The target is a glutaredoxin domain-containing protein from Tissierellia.

Target sequence: MISKKVVFGSKLCPDCIVMKNELDKRNIKYLYLDITENLANLKKFLKFRENRAFDFAKENGSIGIPAMVINDGEKIIFSIEEFDKLNK

Starting minibinder sequence: MIDEEDREEVARLLGLSEEQFEALADILKGMHLRFGIPPAQIVRIMEKMLKNDPELSDEQEEVVLKFFRLLMEEIAEEAEEES

Predicted starting complex, target first:
């Protein structure tokens, strides 16, 4: 089964640019959705943001991007370090 | 203070639950406080997103934008209190 990876981010978010560049350098296949580009992307992010994985963002007032959603939410991670721990 | 009826109307126009709308408001606040984006630029980003959405009429877009202008004014005032 092929792992499905969707990364929510924004061109206005420096950490998102860093994650995107690192994934590109590793030739990792993913779909990038910029939440500030159109309403459809933003709405998709808002639905995933209801997942308990985002509780940290709600607690410290952060947006919660970059966020990599794996297999429609089976796993959600927020950094390259977390991605590395999954032994992709 | 933002009117609760206006908040509910804007949430309905955007197709968002109240929880999702609160999350949207948190995202806009984060764009200002975490990314340093000026409130006026955030409103322009929202305007562009709304104008590109085929499901909203021009009148509905104006209702939503008017609300976000007020919201961004509140957020900006809160940030100034900490400077």

All structures and binding effects described here come from computation rather than measurement.

## Positions 26 and 34

With Asp26→Ile and Arg34→Leu, would the binder grip the target more firmly? No, it is predicted to hold about as firmly as before. Both sites lie in the binder's helix 2. Ile26 meets the target's Gly61, where aspartate had no steady partner. Leu34 still rests on the target's Ser62 but cannot make arginine's hydrogen bond to the Asn60 backbone. Gain and loss may cancel, and the starting design remains the incumbent, the best so far.

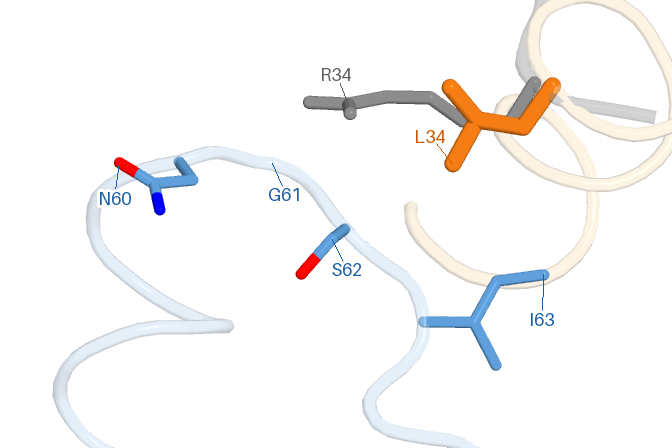
Arg34→Leu near the target's Asn60, Gly61, Ser62 and Ile63, with the old side chain gray, the new one orange and target residues blue. Dashes in these pictures mark polar contacts in a single prediction; the text goes by what most predictions agree on, which may be fewer bonds.

## Positions 37 and 64

Is the mutant with Ile37→Val and Val64→Ala a stronger binder? Yes, it is predicted to be stronger, and it becomes the incumbent. In a binder loop, the shorter Val37 only grazes the target's Leu12, against which isoleucine packed. Position 64, in helix 4, has no steady target contact either way. The contacts do not explain the gain, and neither mutation can be credited alone.

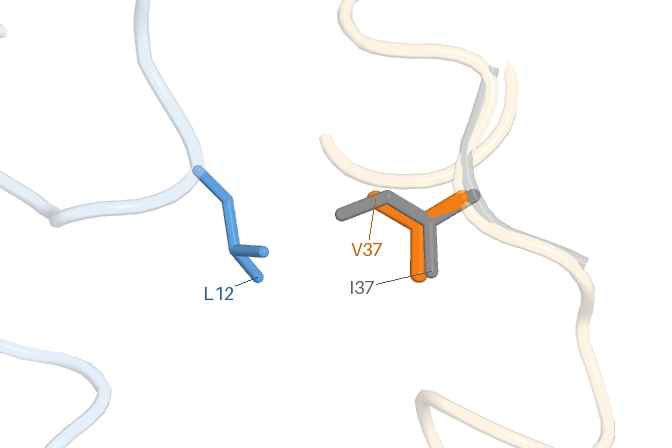
Ile37→Val beside the target's Leu12.

## Positions 35 and 49

Does the mutant with Phe35→Met and Met49→Pro at least match the incumbent? No, its predicted binding falls short. The ring of Phe35, in helix 2, lay against the target's Leu12, Cys13, Ile63 and Ile65, whereas methionine just brushes Ile63. In helix 3, Met49 covered the target's Thr36 through Leu39 and Leu42, but proline keeps only Thr36 and Asn38. Both sites lose packing, and proline may also strain the helix.

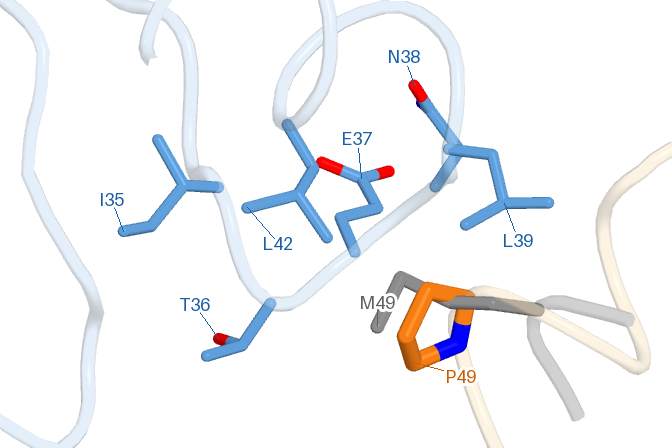
Met49→Pro with the target's Ile35 through Leu39 and Leu42.

## Positions 24 and 30

Are Leu24→Glu and Gly30→Asp together enhancing, neutral or detrimental? They are strongly detrimental to predicted affinity. Both are in helix 2. Glu24 sets a charge against the target's oily Leu42, and Asp30 presses on the target's Ser62 and Ile63, where glycine took up almost no room. The binder's Phe35 also loses the target's Ile65. Burying carboxylates without positive partners is costly, a likely reason for the drop.

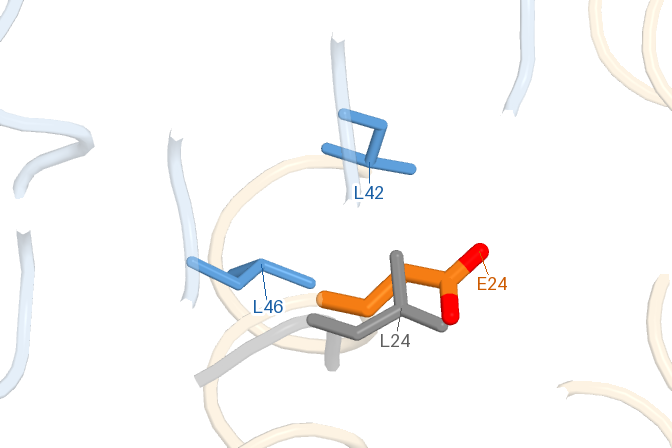
Leu24→Glu near the target's Leu42 and Leu46.

## Position 26

If Asp26→Glu were the only difference from the incumbent, would binding stay the same? Yes, the prediction is about the same, so the mutation is not kept. One extra methylene lets this helix 2 residue form a salt bridge with the target's Arg49. Such a pair may bring little net benefit, because both charges give up favorable contact with water.

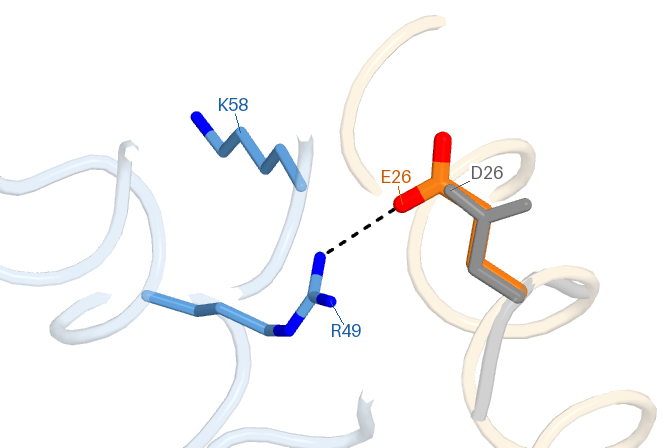
Asp26→Glu with the target's Arg49 and Lys58.

## Position 23

Should we expect Ala23→Ser to leave binding intact or change it? Expect a change for the better, making this mutant the incumbent. Alanine, in helix 2, scarcely reached the target's Leu46 and Arg49. Serine adds a hydroxyl that hydrogen-bonds to Arg49, while the binder's Glu19, Gln20 and Ile27 gain packing on the target's Glu50, Leu46 and Arg49, respectively. A small polar group seems to help the helix settle here.

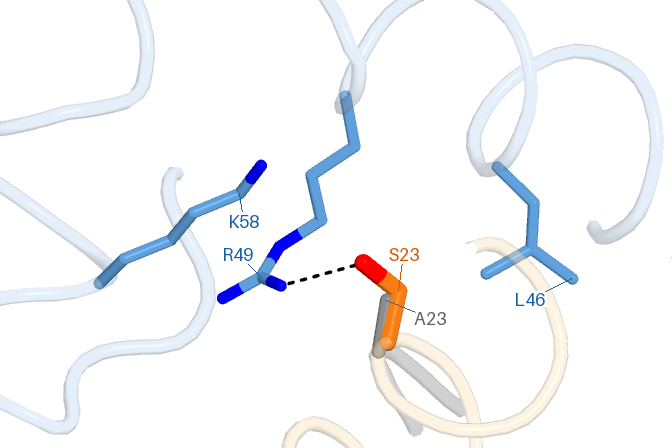
Ala23→Ser among the target's Leu46, Arg49 and Lys58.

## Position 27

Would Ile27→Tyr give a firmer hold? No, the modelled hold is looser. Isoleucine, midway along helix 2, fitted against the target's Phe45, Arg49 and Ile63. Tyrosine keeps Ile63, reaches toward the target's Ile35 and Leu42, and hydrogen-bonds to Thr36 and the Ile35 backbone. However, it gives up Phe45 and Arg49, and the binder's Leu24 and Met31 lose their packing on Leu42 and Thr36. The bulky ring probably disturbs more than its hydrogen bonds repay.

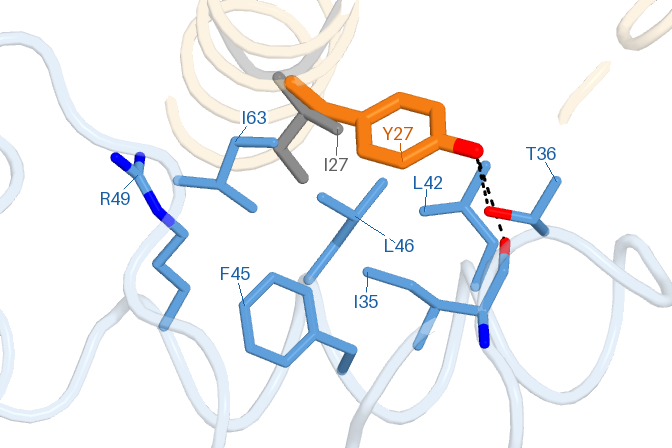
Ile27→Tyr amid the target's Ile35, Thr36, Leu42, Phe45, Leu46, Arg49 and Ile63.

## Positions 14 and 19

Do Leu14→Arg and Glu19→Lys make a stronger binder? No, they make a much weaker one in the prediction. In helix 1, Arg14 touches the target's Leu39, but the backbone hydrogen bond to Lys43 is gone. In helix 2, Lys19 escapes glutamate's like-charge encounter with the target's Glu50, yet loses both the packing there and a salt bridge to Lys58. Added positive charge may sit poorly near those two target lysines.

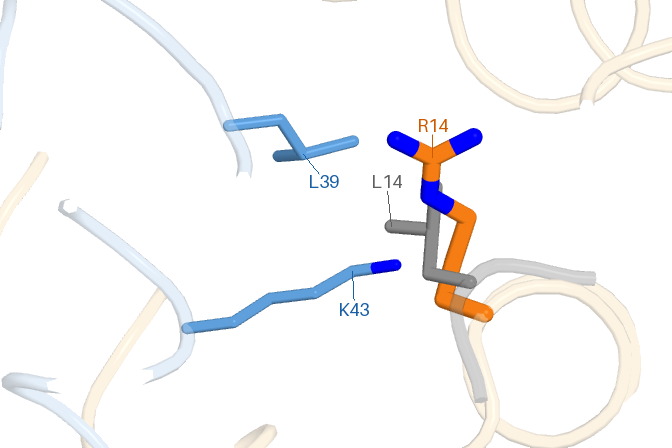
Leu14→Arg near the target's Leu39 and Lys43.

## Positions 20 and 24

Can the mutant with Gln20→Ile and Leu24→Asn keep up with the incumbent? No, it is predicted to fall far short. On helix 2, Gln20 hydrogen-bonded to the target's Glu50 and leaned on Leu46, while Leu24 covered the target's Leu42 and Leu46. The mutant cannot be placed reliably on the target, so its contacts are unknown. Plausibly, isoleucine forfeits the hydrogen bond and asparagine is too polar for the leucine patch.

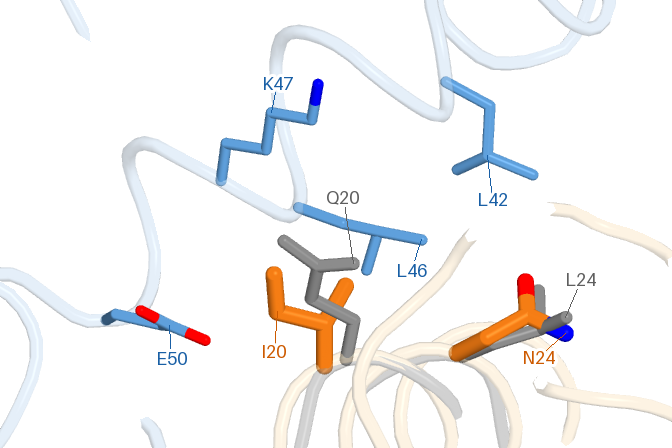
Gln20→Ile and Leu24→Asn with the target's Leu42, Leu46, Lys47 and Glu50.

## Positions 26 and 35

How should we classify Asp26→Glu combined with Phe35→Leu? The pair enhances predicted affinity, and both mutations enter the incumbent. Glu26 again forms a salt bridge with the target's Arg49. Leu35 retains the target's Cys13 and Ile63 but releases Ile65, and the binder's Ile45 gains contact with the target's Thr36. Glu26 alone was neutral earlier, which hints that leucine fits better, but that test preceded Ser23 and the mutations may work together.

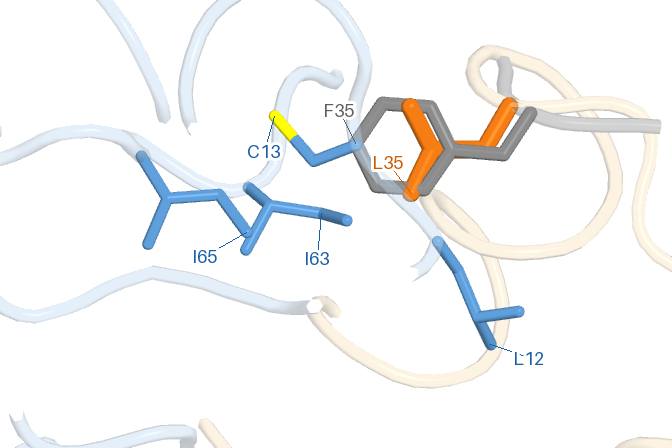
Phe35→Leu with the target's Leu12, Cys13, Ile63 and Ile65.

## Positions 34 and 49

Would binding remain the same with Arg34→Lys and Met49→Lys? No, it is predicted to decrease sharply. Lys34 preserves the hydrogen bond to the target's Asn60 backbone. Lys49 gains one to the target's Ile35 backbone but loses methionine's contacts with Glu37 and Leu42, and the binder's Ile45 leaves the target's Thr36. A charge in methionine's snug site is a plausible cause, though this pair alone cannot establish it.

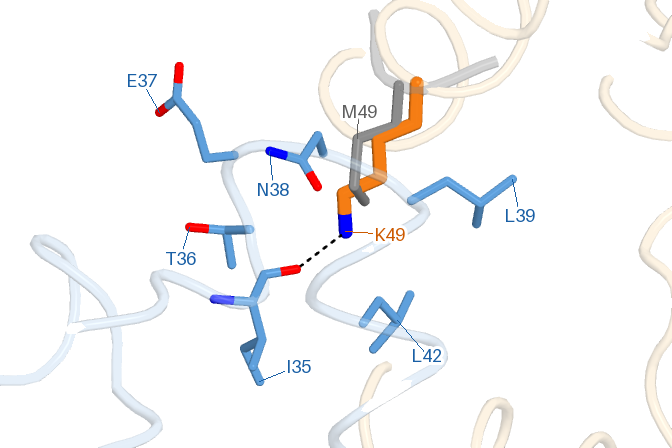
Met49→Lys beside the target's Ile35 through Leu39 and Leu42.

## Positions 31 and 81

Will Met31→Leu and Glu81→Ala preserve binding or alter it? They are expected to preserve it, and the incumbent stays. Leu31, in helix 2, keeps methionine's contact with the target's Thr36 and adds Ile63. Position 81, in helix 4, has no lasting target contact in either form. One medium-sized nonpolar side chain apparently serves as well as another at position 31.

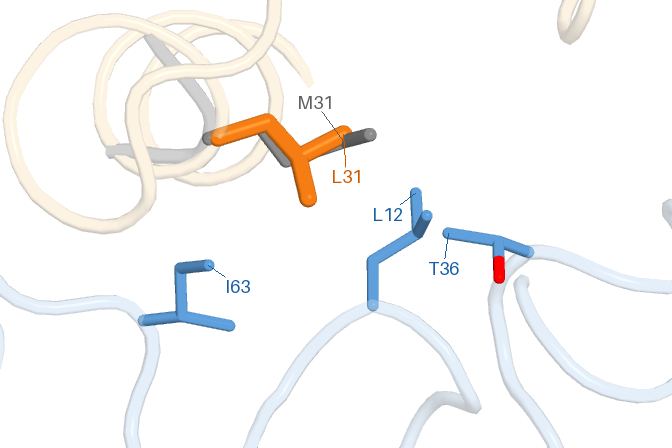
Met31→Leu near the target's Leu12, Thr36 and Ile63.

## Position 48

Would Lys48→Arg tighten the binder's grip? No, the computed grip is much the same, and lysine stays. This helix 3 residue had no steady partner. Arginine hydrogen-bonds to the backbone of the target's Thr36 and Glu37, but also approaches the positive Lys11. Repulsion may offset the new bonds.

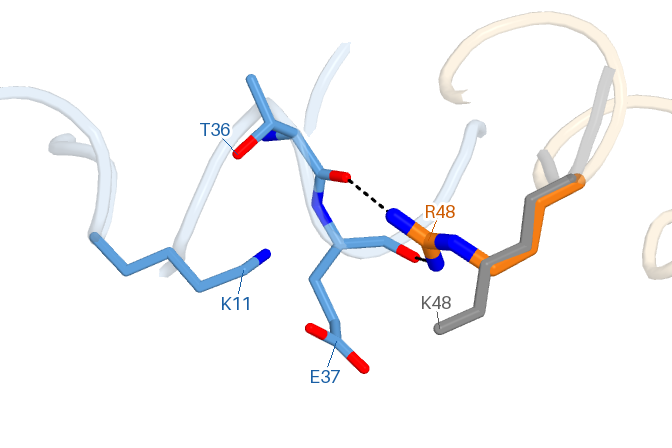
Lys48→Arg with the target's Lys11, Thr36 and Glu37.

## Positions 37 and 45

Is the mutant with Val37→Trp and Ile45→Gln stronger? No, it is a weaker binder in the prediction. The loop's Trp37 makes fuller contact with the target's Leu12, while Gln45, in helix 3, trades packing on the target's Thr36 for a hydrogen bond to its backbone. Either the added bulk or the lost nonpolar surface could be responsible.

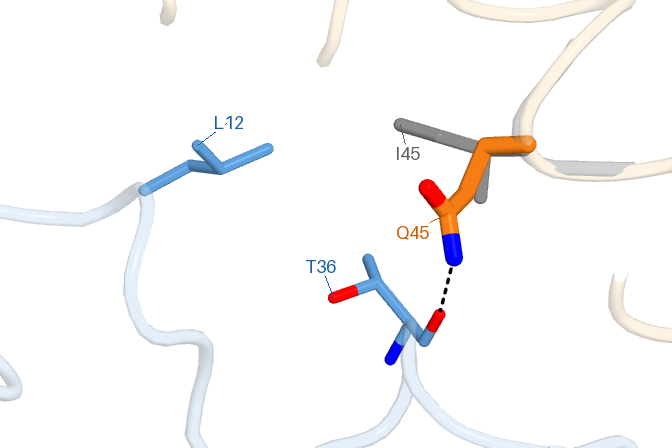
Ile45→Gln near the target's Leu12 and Thr36.

## Positions 26 and 31

Do Glu26→Asn and Met31→Glu meet the incumbent's standard? No, predicted binding falls below it. Neutral Asn26 loses the salt bridge to the target's Arg49. Glu31 only skims the target's Thr36 and Ile63, placing a charge where methionine and leucine both packed. A restored salt bridge from the binder's Glu19 to the target's Lys58 apparently does not compensate.

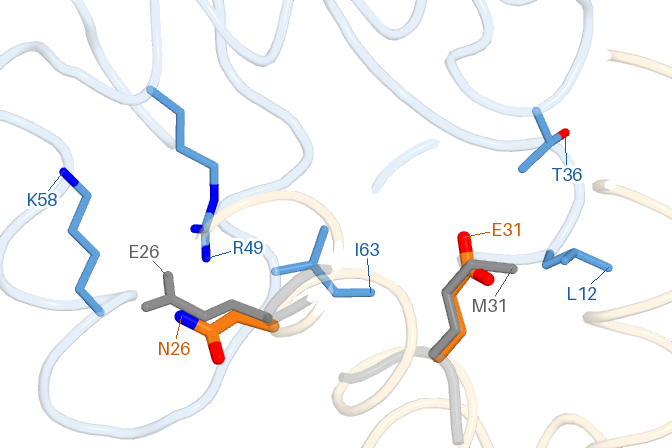
Met31→Glu and Glu26→Asn with the target's Leu12, Thr36, Arg49, Lys58 and Ile63.

## Position 26 again

Does Glu26→Trp help, harm or make no difference? It harms predicted affinity. Tryptophan lies against the target's Gly61 and gives up the Arg49 salt bridge, although the binder's Glu19 again pairs with the target's Lys58. Since aspartate once did as well as glutamate without that Arg49 bridge, the ring's bulk or the lost negative charge may matter more than the bridge itself.

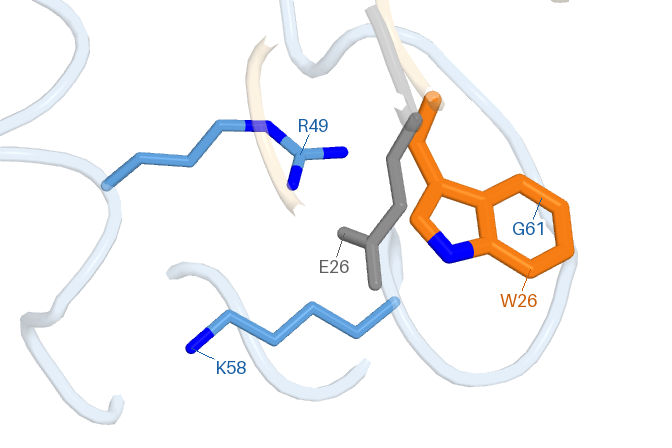
Glu26→Trp near the target's Arg49, Lys58 and Gly61.

## Position 17

With Ser17→Asn alone, would binding be unchanged? Yes, it is predicted to be about the same, so serine remains. In the loop before helix 2, asparagine hydrogen-bonds to the target's Glu50, which serine hardly reached. A bond at the edge of the interface may simply replace one made to water.

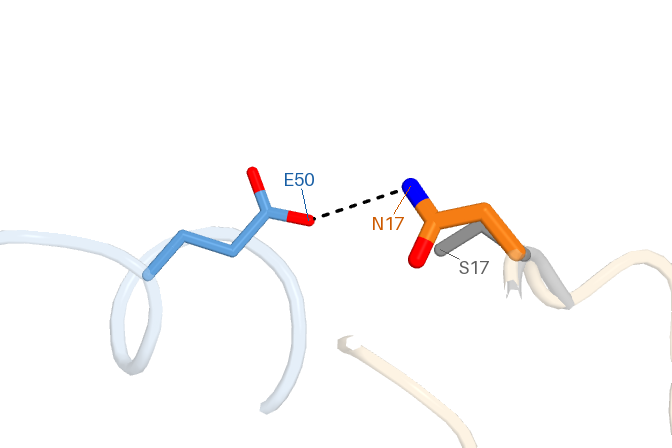
Ser17→Asn beside the target's Glu50.

## Position 73

Should we expect Glu73→Ala to change binding? No, predicted binding is left intact, and the incumbent is retained. Neither side chain makes steady target contact from this spot in helix 4, which probably explains the indifference.

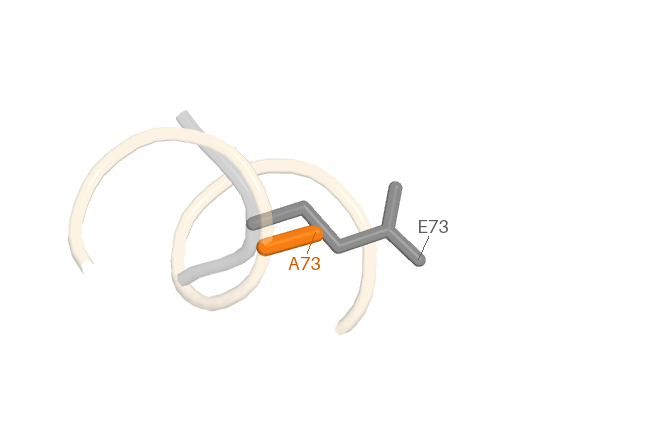
Glu73→Ala, with no target residue close enough to be drawn.

## Position 34

Would Arg34→Lys by itself hold the target more firmly? No, the predicted hold is about equal, and arginine stays. Lysine keeps the hydrogen bond to the target's Asn60 backbone and shifts its packing from Ser62 to Gly61. That tolerance points to Met49→Lys as the main cause of the sharp drop when the two were combined.

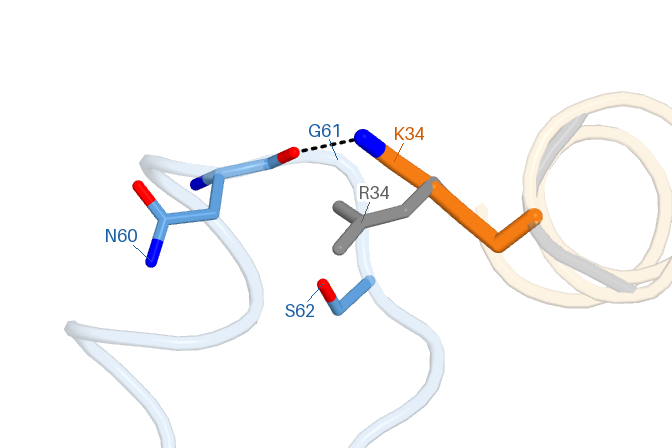
Arg34→Lys with the target's Asn60, Gly61 and Ser62.

## What the predictions favor

The best design carries Ala23→Ser, Asp26→Glu, Phe35→Leu, Ile37→Val and Val64→Ala. It is predicted to bind far better than the starting design, with a confidently modelled interface.

Final sequence: MIDEEDREEVARLLGLSEEQFESLAEILKGMHLRLGVPPAQIVRIMEKMLKNDPELSDEQEEVALKFFRLLMEEIAEEAEEES

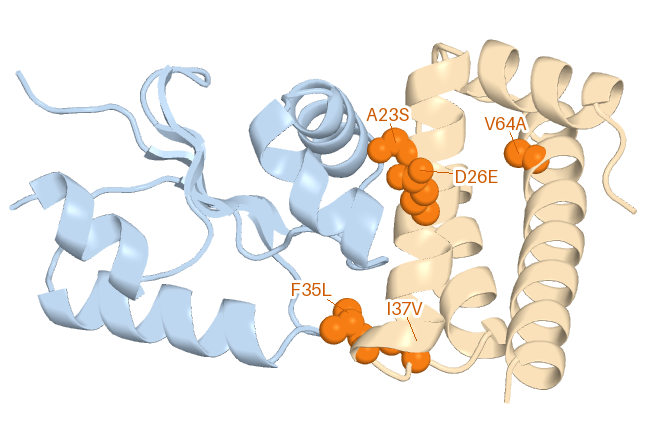
The final complex, with the target pale blue, the binder pale orange and side chains that differ from the start shown as orange spheres.

The predictions favor a nonpolar core of medium-sized side chains. On the binder's helix 2, Leu24 covers the target's Leu42 and Leu46, Ile27 meets Phe45 and Ile63, methionine or leucine at 31 rests on Thr36, and Leu35 meets Cys13 and Ile63. From helix 3, Ile45 touches the target's Thr36, and Met49 spans Thr36 through Leu39 and Leu42.

Around that core, they favor well-placed polar groups: the binder's Ser23 and an acidic residue at 26 facing the target's Arg49, and Gln20 facing Glu50. Arginine and lysine serve equally at binder position 34, by the target's Asn60. Extra hydrogen bonds from positions 17 and 48 bring no clear gain.

The predictions disfavor large rings at binder positions 26 and 27, and lysine at 49. With less certainty, because the mutations came in pairs, they also disfavor polar or charged residues at 24, 30, 31 and 45, positive charge at 14 and 19, isoleucine at 20, methionine at 35, tryptophan at 37 and proline at 49.